Side-chain changes in a nanobody designed against a Lachnospira acetyltransferase

The target was the [ribosomal protein bS18]-alanine N-acetyltransferase of Lachnospira, possibly a single domain of it: MNNIDIDILKEEDLDEVSRIEEETFSTPWSRDSFKDTIDNDNTLYLVAYKDGEVAGYAGLWQSLDEGEITNVAIDSRFRRLGIAYKLMNILEEKGHERGINAFFLEVRESNDKAIKLYEKLGFKHLGKRKNFYEKPREDALIMSKIINNDNN

The starting binder was a 126-residue nanobody: QVQLQESGGGLVMTGGSLRLSCAVSGRTLSNGIMAWFRQAPGKEREFVSGMNLPNGETYSADSVKDRFTISRDKTKNTVYLQMNSLKPEDTAVYYCAAREGPLMFRIGLEESYNYWGQGTQVTVSS

The predicted pose of the binder on its target:
Amino acid sequence: MNNIDIDILKEEDLDEVSRIEEETFSTPWSRDSFKDTIDNDNTLYLVAYKDGEVAGYAGLWQSLDEGEITNVAIDSRFRRLGIAYKLMNILEEKGHERGINAFFLEVRESNDKAIKLYEKLGFKHLGKRKNFYEKPREDALIMSKIINNDNN
Amino acid sequence: QVQLQESGGGLVMTGGSLRLSCAVSGRTLSNGIMAWFRQAPGKEREFVSGMNLPNGETYSADSVKDRFTISRDKTKNTVYLQMNSLKPEDTAVYYCAAREGPLMFRIGLEESYNYWGQGTQVTVSS
């Protein structure tokens, strides 16, 4: 359909993921930090490919039944194609399959676009942390999505 | 296994400064959080300042923001807490803590930390 494939982060993706991370965030993760998520049972990191090119990624760190979404980024060349929405849906689906029932994230209060995306995905405002970000200094909006399971 | 050892505590006058150190030994934490907590006599242990190791971002409690700075020297495997403009209410035992995973939502929750030092006393006198 849109030739968007999504798969687990692999070592061959690290250079492109690191480039996108550095272009997207003022305090980017290192390449080694991404490498350390590969084959780590506590993590779930996905890469989106558009026509074979790395177009974006999203990942989480799992602790028991909770997952914190740590990075969501789309390469500037591939924005406005619904890739972030698709990545997040699959991340939630695969996270839930691994037993995650609550997802959490932090986002800059000024990042209206990301906030609207997360709201569309069913994330709700949980709280705010003053001066959470530094470059520039800014408050973070804390958002969560709680998945109410069946009562098995 | 990660082991943490604090140092640098002591007695200081109001308005003074101290720098606490937390030596990290054993396994390296690349995708974790290092934090400082403190406990005053008769009080619950409270979060002071923390650092997200993958990207170096820091977060500090409102009561110490702009006075306390957490930093790291990767080459010495050491995390620091620079405490400036100290007040009597900063008197406490200060603990270094660490956890695996960059779960920033829980940065202030002591239950989320797997590794703890033994603490170092800071006393601020008037």

Numbering is sequential along each chain, rather than by an antibody scheme. The site on the target combined a helix bearing D32, S33 and D36, loops bearing T27, W29 and F132, and strands presenting W61, F104 and the charged E66, E68, E106 and R129. The binder's CDR1 met the helix, CDR2 lay along the loops, and CDR3 reached across the strands.

All structures and effects on binding here were computed, not measured. Each trial was compared with the parent, the best design up to that point.

In trial 1, E100M+L103Y probably impaired binding severely. In the parent's CDR3, E100 only grazed target W61, while L103 rested against target E68. The variant could not be placed reliably on the target, so neither substitution could be singled out.

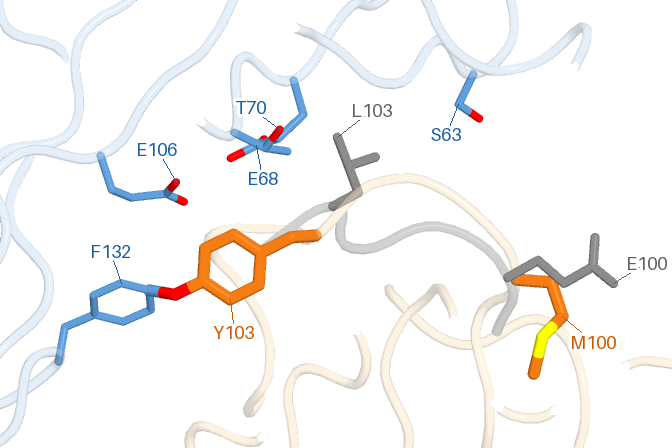
L103Y and E100M near target S63, E68, T70, E106 and F132, with old side chains gray, new ones orange and target residues blue. Dashes in these pictures mark polar contacts in a single prediction; only those that persist from model to model count as bonds in the text.

In trial 2, predicted binding under P54M+E100F was badly impaired. P54, in CDR2, had lain against target W29, and E100 was again exchanged for a hydrophobic residue. No dependable complex emerged to show which change mattered.

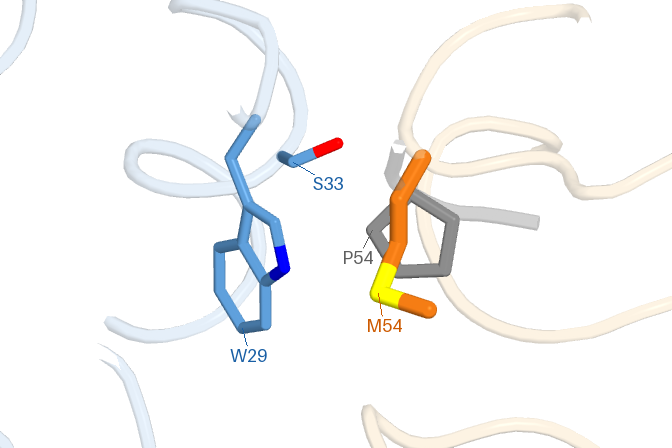
P54M beside target W29 and S33.

Trial 3, G101L, would on this prediction make binding weaker. The CDR3 glycine had brushed target W61, and the variant's placement was uncertain. The loop may have needed glycine's flexibility, or lacked room for leucine.

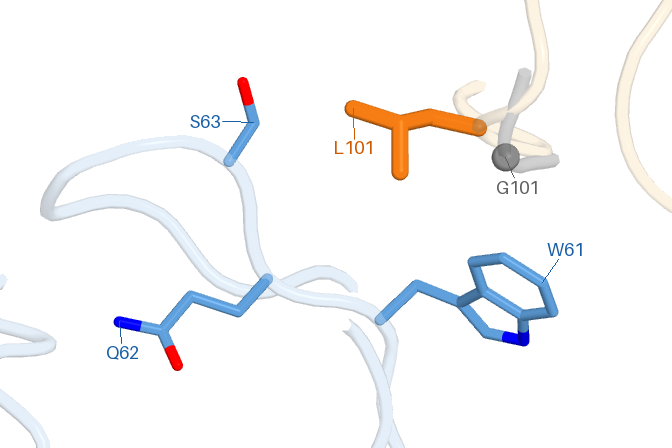
G101L beside target W61, Q62 and S63.

In trial 4, modelled binding after R99L was better than the parent's. The arginine, in CDR3, had hardly reached target S63, and the leucine made no consistent contact, although binder K65 now met target N131. The contacts did not readily explain the gain, which may have come through the shape of the loop. R99L was carried forward.

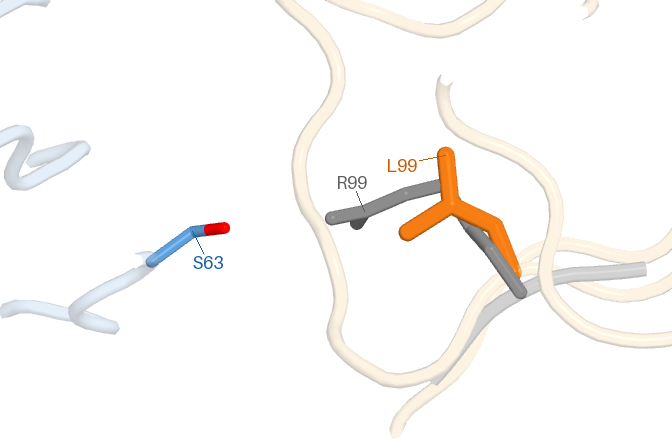
R99L near target S63.

In trial 5, the M104L variant gained predicted affinity. Both CDR3 side chains lay against target F132. Leucine kept the backbone hydrogen bond to target R129, though not the one to E68 in this model. Binder L103 picked up target S63, while binder Y59 lost target R129. A shorter, branched side chain perhaps fitted the aromatic ring more snugly, and M104L joined the parent.

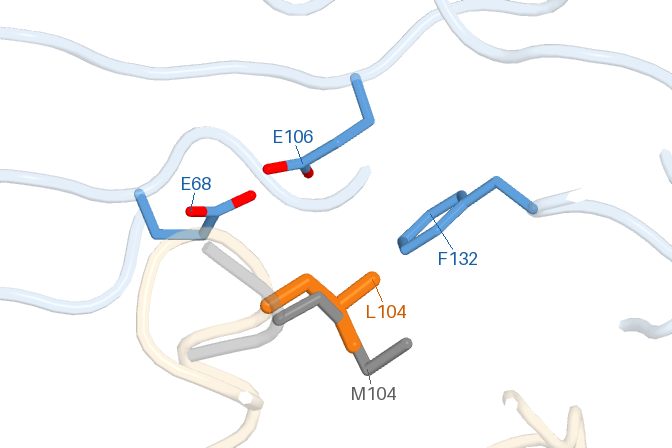
M104L among target E68, E106 and F132.

In trial 6, N55H probably weakened binding greatly. The CDR2 asparagine had rested on target T27 and W29. Histidine kept those contacts and added hydrogen bonds to W29 and the T27 backbone. However, binder E57 let go of target T27, and binder F105 lost its backbone bond to target R129. The ring may have won its local bonds by displacing the rest of the interface.

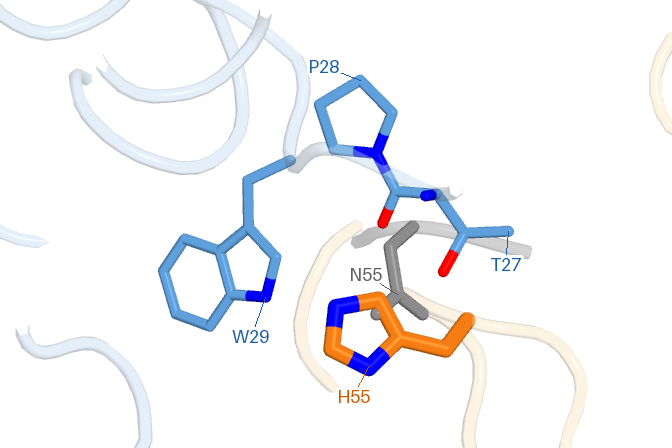
N55H beside target T27, P28 and W29.

In trial 7, computed binding under L104S fell sharply. Serine still touched target F132 and made backbone hydrogen bonds to target E68 and R129, but binder L103 and R106 both lost target S63. Since the backbone bonding survived, the likely deficit was nonpolar surface, which methionine and leucine had both offered to F132.

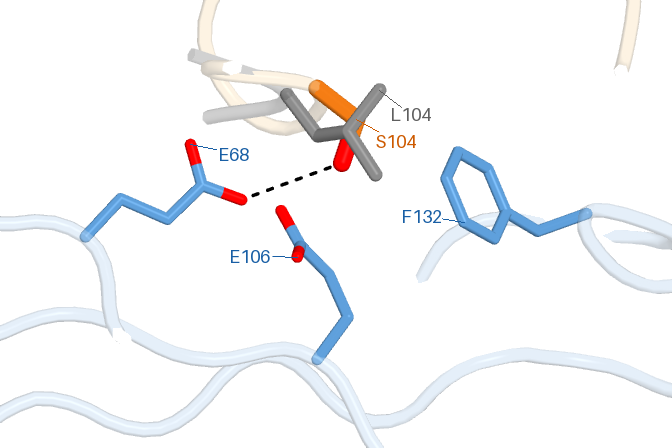
L104S among target E68, E106 and F132.

Trial 8, S30M+F105H, was predicted to make binding stronger. In CDR1, S30 had hydrogen-bonded to target D36. Methionine instead lay along target D32 and D36, and binder N31 gained a bond to D36. In CDR3, F105 had nestled against target F104, L126 and I142. Histidine retained only F104 of these, but preserved the backbone bonds and added hydrogen bonds to target E66 and E68. A ring able to donate hydrogen bonds plausibly suited that acidic patch, although either substitution could have supplied the gain. Both were kept.

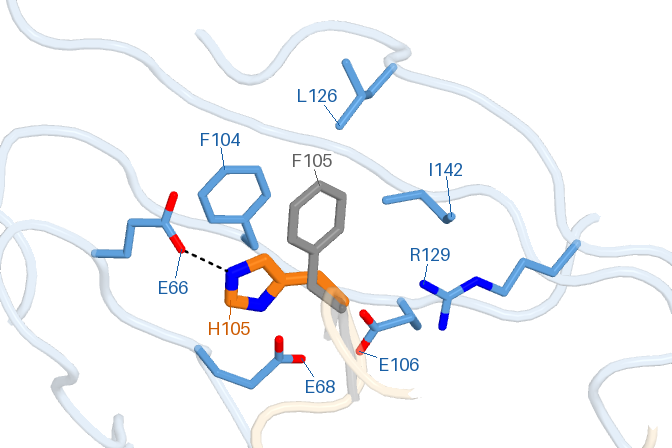
F105H among target E66, E68, F104, E106, L126, R129 and I142.

In trial 9, predicted binding after T28S was on par with the parent's. Neither residue at this CDR1 position touched the target consistently, so losing a methyl group apparently mattered little, even though binder M30 now reached target S33. The parent kept T28.

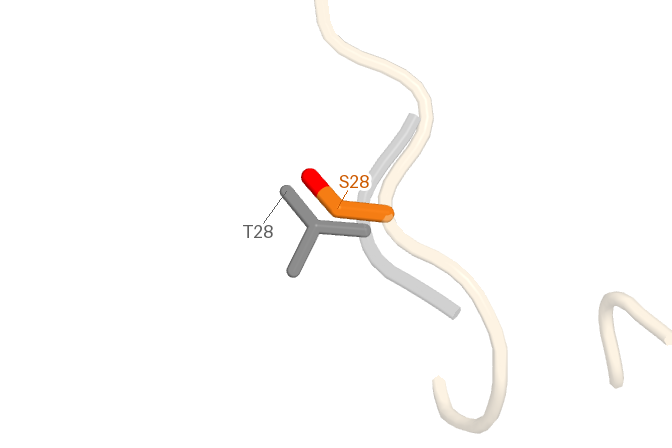
T28S, with no target residue close enough to draw.

In trial 10, the I107V variant kept its modelled affinity. At the margin of the CDR3 interface, isoleucine skimmed target R129, and valine skimmed both R129 and F132. These similar branched residues seemed interchangeable, and I107 stayed.

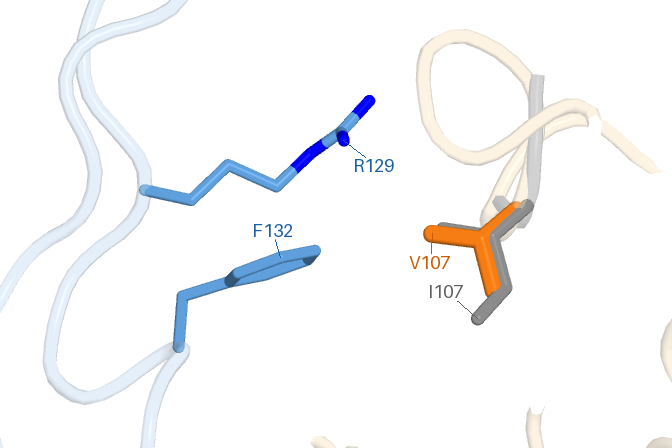
I107V near target R129 and F132.

In trial 11, E100F probably impaired binding. The glutamate's light touch on target W61 gave way to no steady contact, and binder N31 lost a hydrogen bond to target S33. Phenylalanine thus found no partner and may have disturbed the neighbouring loops. This suggested that it had contributed to the loss in trial 2, albeit on a different parent.

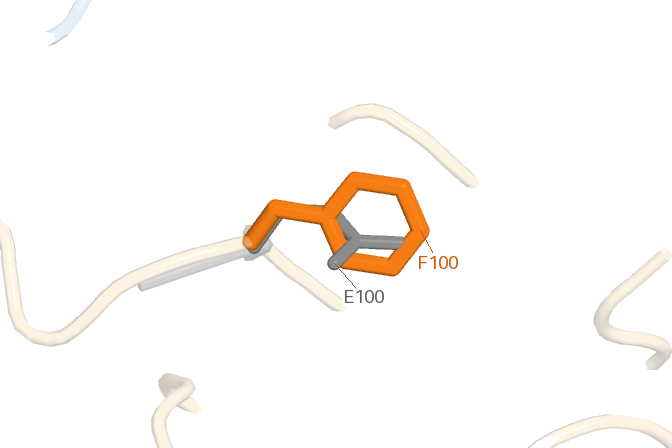
E100F, with no target residue within drawing range.

In trial 12, binding under E57A+L104V was predicted to improve. In CDR2, E57 had hydrogen-bonded to target T27, whereas alanine lay against target F132, and binder T58 formed a backbone-to-backbone bond with F132. Binder N55 traded its packing against target T27 for a backbone hydrogen bond, and binder M30 shifted from target D36 to S33. Valine at 104 preserved leucine's backbone bonds and its contacts with target E106 and F132, and added packing against R129. CDR2 appeared to have settled toward F132, but the credit could not be divided. Both substitutions entered the parent.

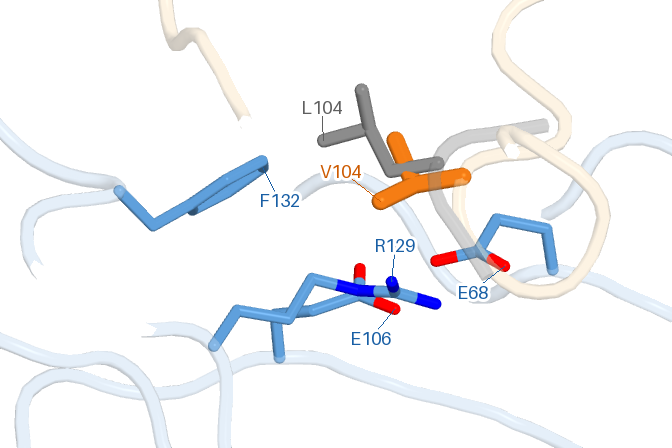
L104V among target E68, E106, R129 and F132.

Trial 13, N55Y+P102F, would by this prediction make binding much weaker. N55 had made a backbone bond to target T27, and P102 in CDR3 had sat against target W29, W61 and T70. The variant had no trustworthy placement. Crowding was plausible at either position, and a ring at 55 had already fared poorly, so P102F could not be judged separately.

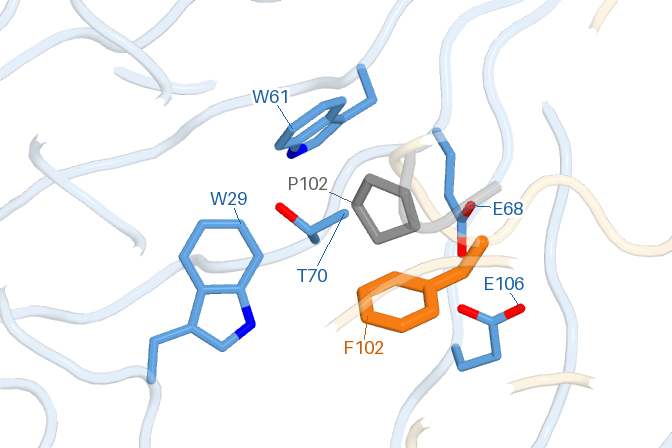
P102F among target W29, W61, E68, T70 and E106.

In trial 14, computed binding after N31Y was far worse than the parent's. The asparagine had hydrogen-bonded to target D36 and to both the side chain and backbone of S33, while touching W61. Tyrosine lay against D36 and W61 but made none of those bonds. Binder M30 also came off the helix, and V104 lost its packing against target R129. A small amide, both donor and acceptor, seemed to fit where a bulky ring could not substitute.

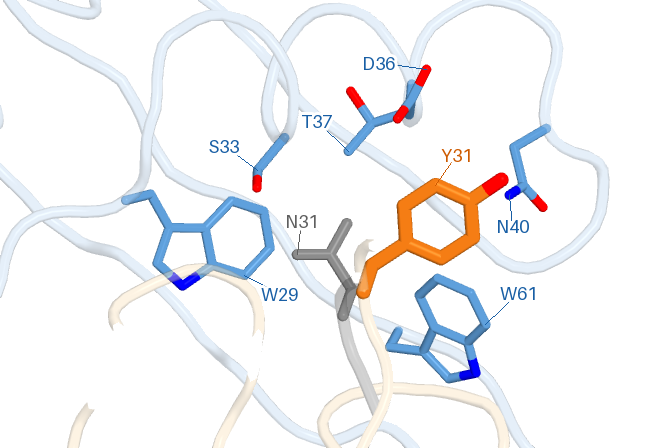
N31Y among target W29, S33, D36, T37, N40 and W61.

In trial 15, the I107E variant lost a great deal of predicted affinity. Where isoleucine had skimmed target R129, glutamate formed a salt bridge with it. Yet the backbone bonds from binder T58 to target F132 and from binder V104 to target E68 disappeared, as did binder M30's contact with target S33. The ion pair may have pulled the binder out of register, or the added charge may have been unwelcome so near the target's glutamates.

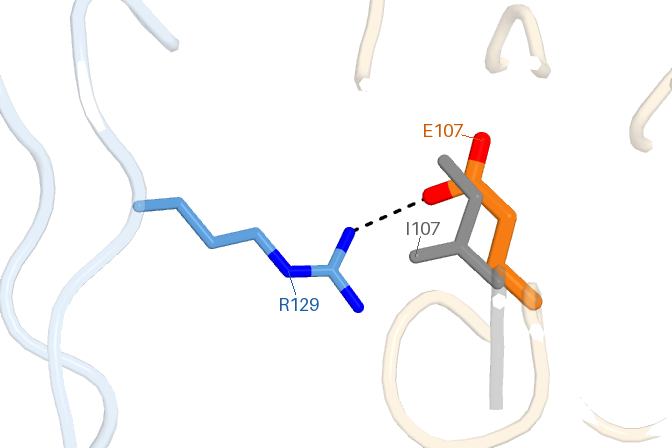
I107E beside target R129.

In trial 16, P54G probably damaged binding heavily. Proline had sat against target W29, whereas glycine only brushed P28 and W29. Some contacts appeared elsewhere, but hydrogen bonds from binder N31 to target S33 and from binder T58 to target F132 were lost. Proline likely provided both a surface for the tryptophan and stiffness for CDR2.

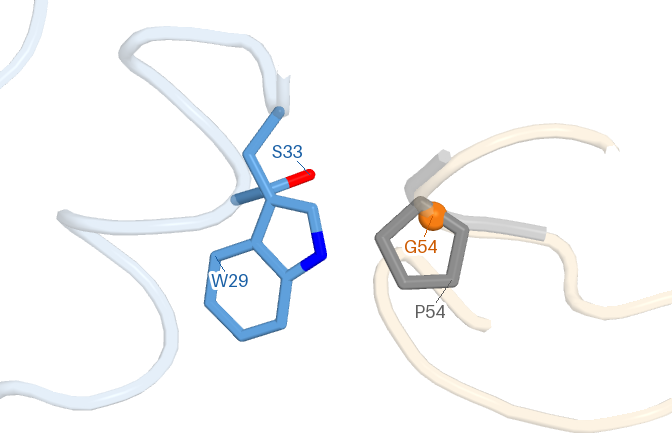
P54G beside target W29 and S33.

The best design overall came from trial 12 and carried S30M+E57A+R99L+M104V+F105H relative to the start. It was predicted to bind far better than the starting nanobody, with a confidently modelled interface: QVQLQESGGGLVMTGGSLRLSCAVSGRTLMNGIMAWFRQAPGKEREFVSGMNLPNGATYSADSVKDRFTISRDKTKNTVYLQMNSLKPEDTAVYYCAALEGPLVHRIGLEESYNYWGQGTQVTVSS

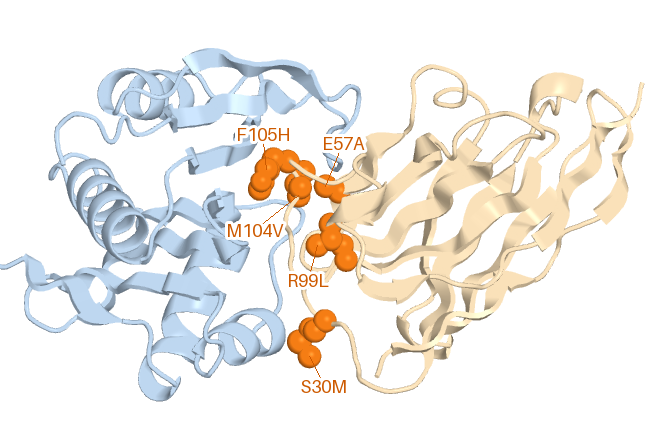
The final complex, with the target pale blue, the binder pale orange and side chains differing from the start as orange spheres.

For this target, the predictions favored a small polar amide at binder 31 to bond with target S33 and D36, and proline at 54 against target W29. They favored a compact hydrophobic residue at 104, leucine or valine, against target F132, with its backbone free to bond to E68 and R129. Leucine was preferred to arginine at 99, for reasons the contacts left open. Binder M30 on the helix, A57 beside target F132 and H105 bonding to target E66 and E68 belonged to the favored design, but each was tested only in a pair. Binder P102, L103 and R106, the last salt-bridged to target E66, also carried the interface, though none was varied alone.

Conservative changes at binder 28 and 107 were tolerated. The predictions argued against rings at 31, 55 and 100, leucine at 101, glycine at 54, serine at 104 and glutamate at 107. A new hydrogen bond or salt bridge was no guarantee of better predicted binding when existing backbone bonds gave way with it.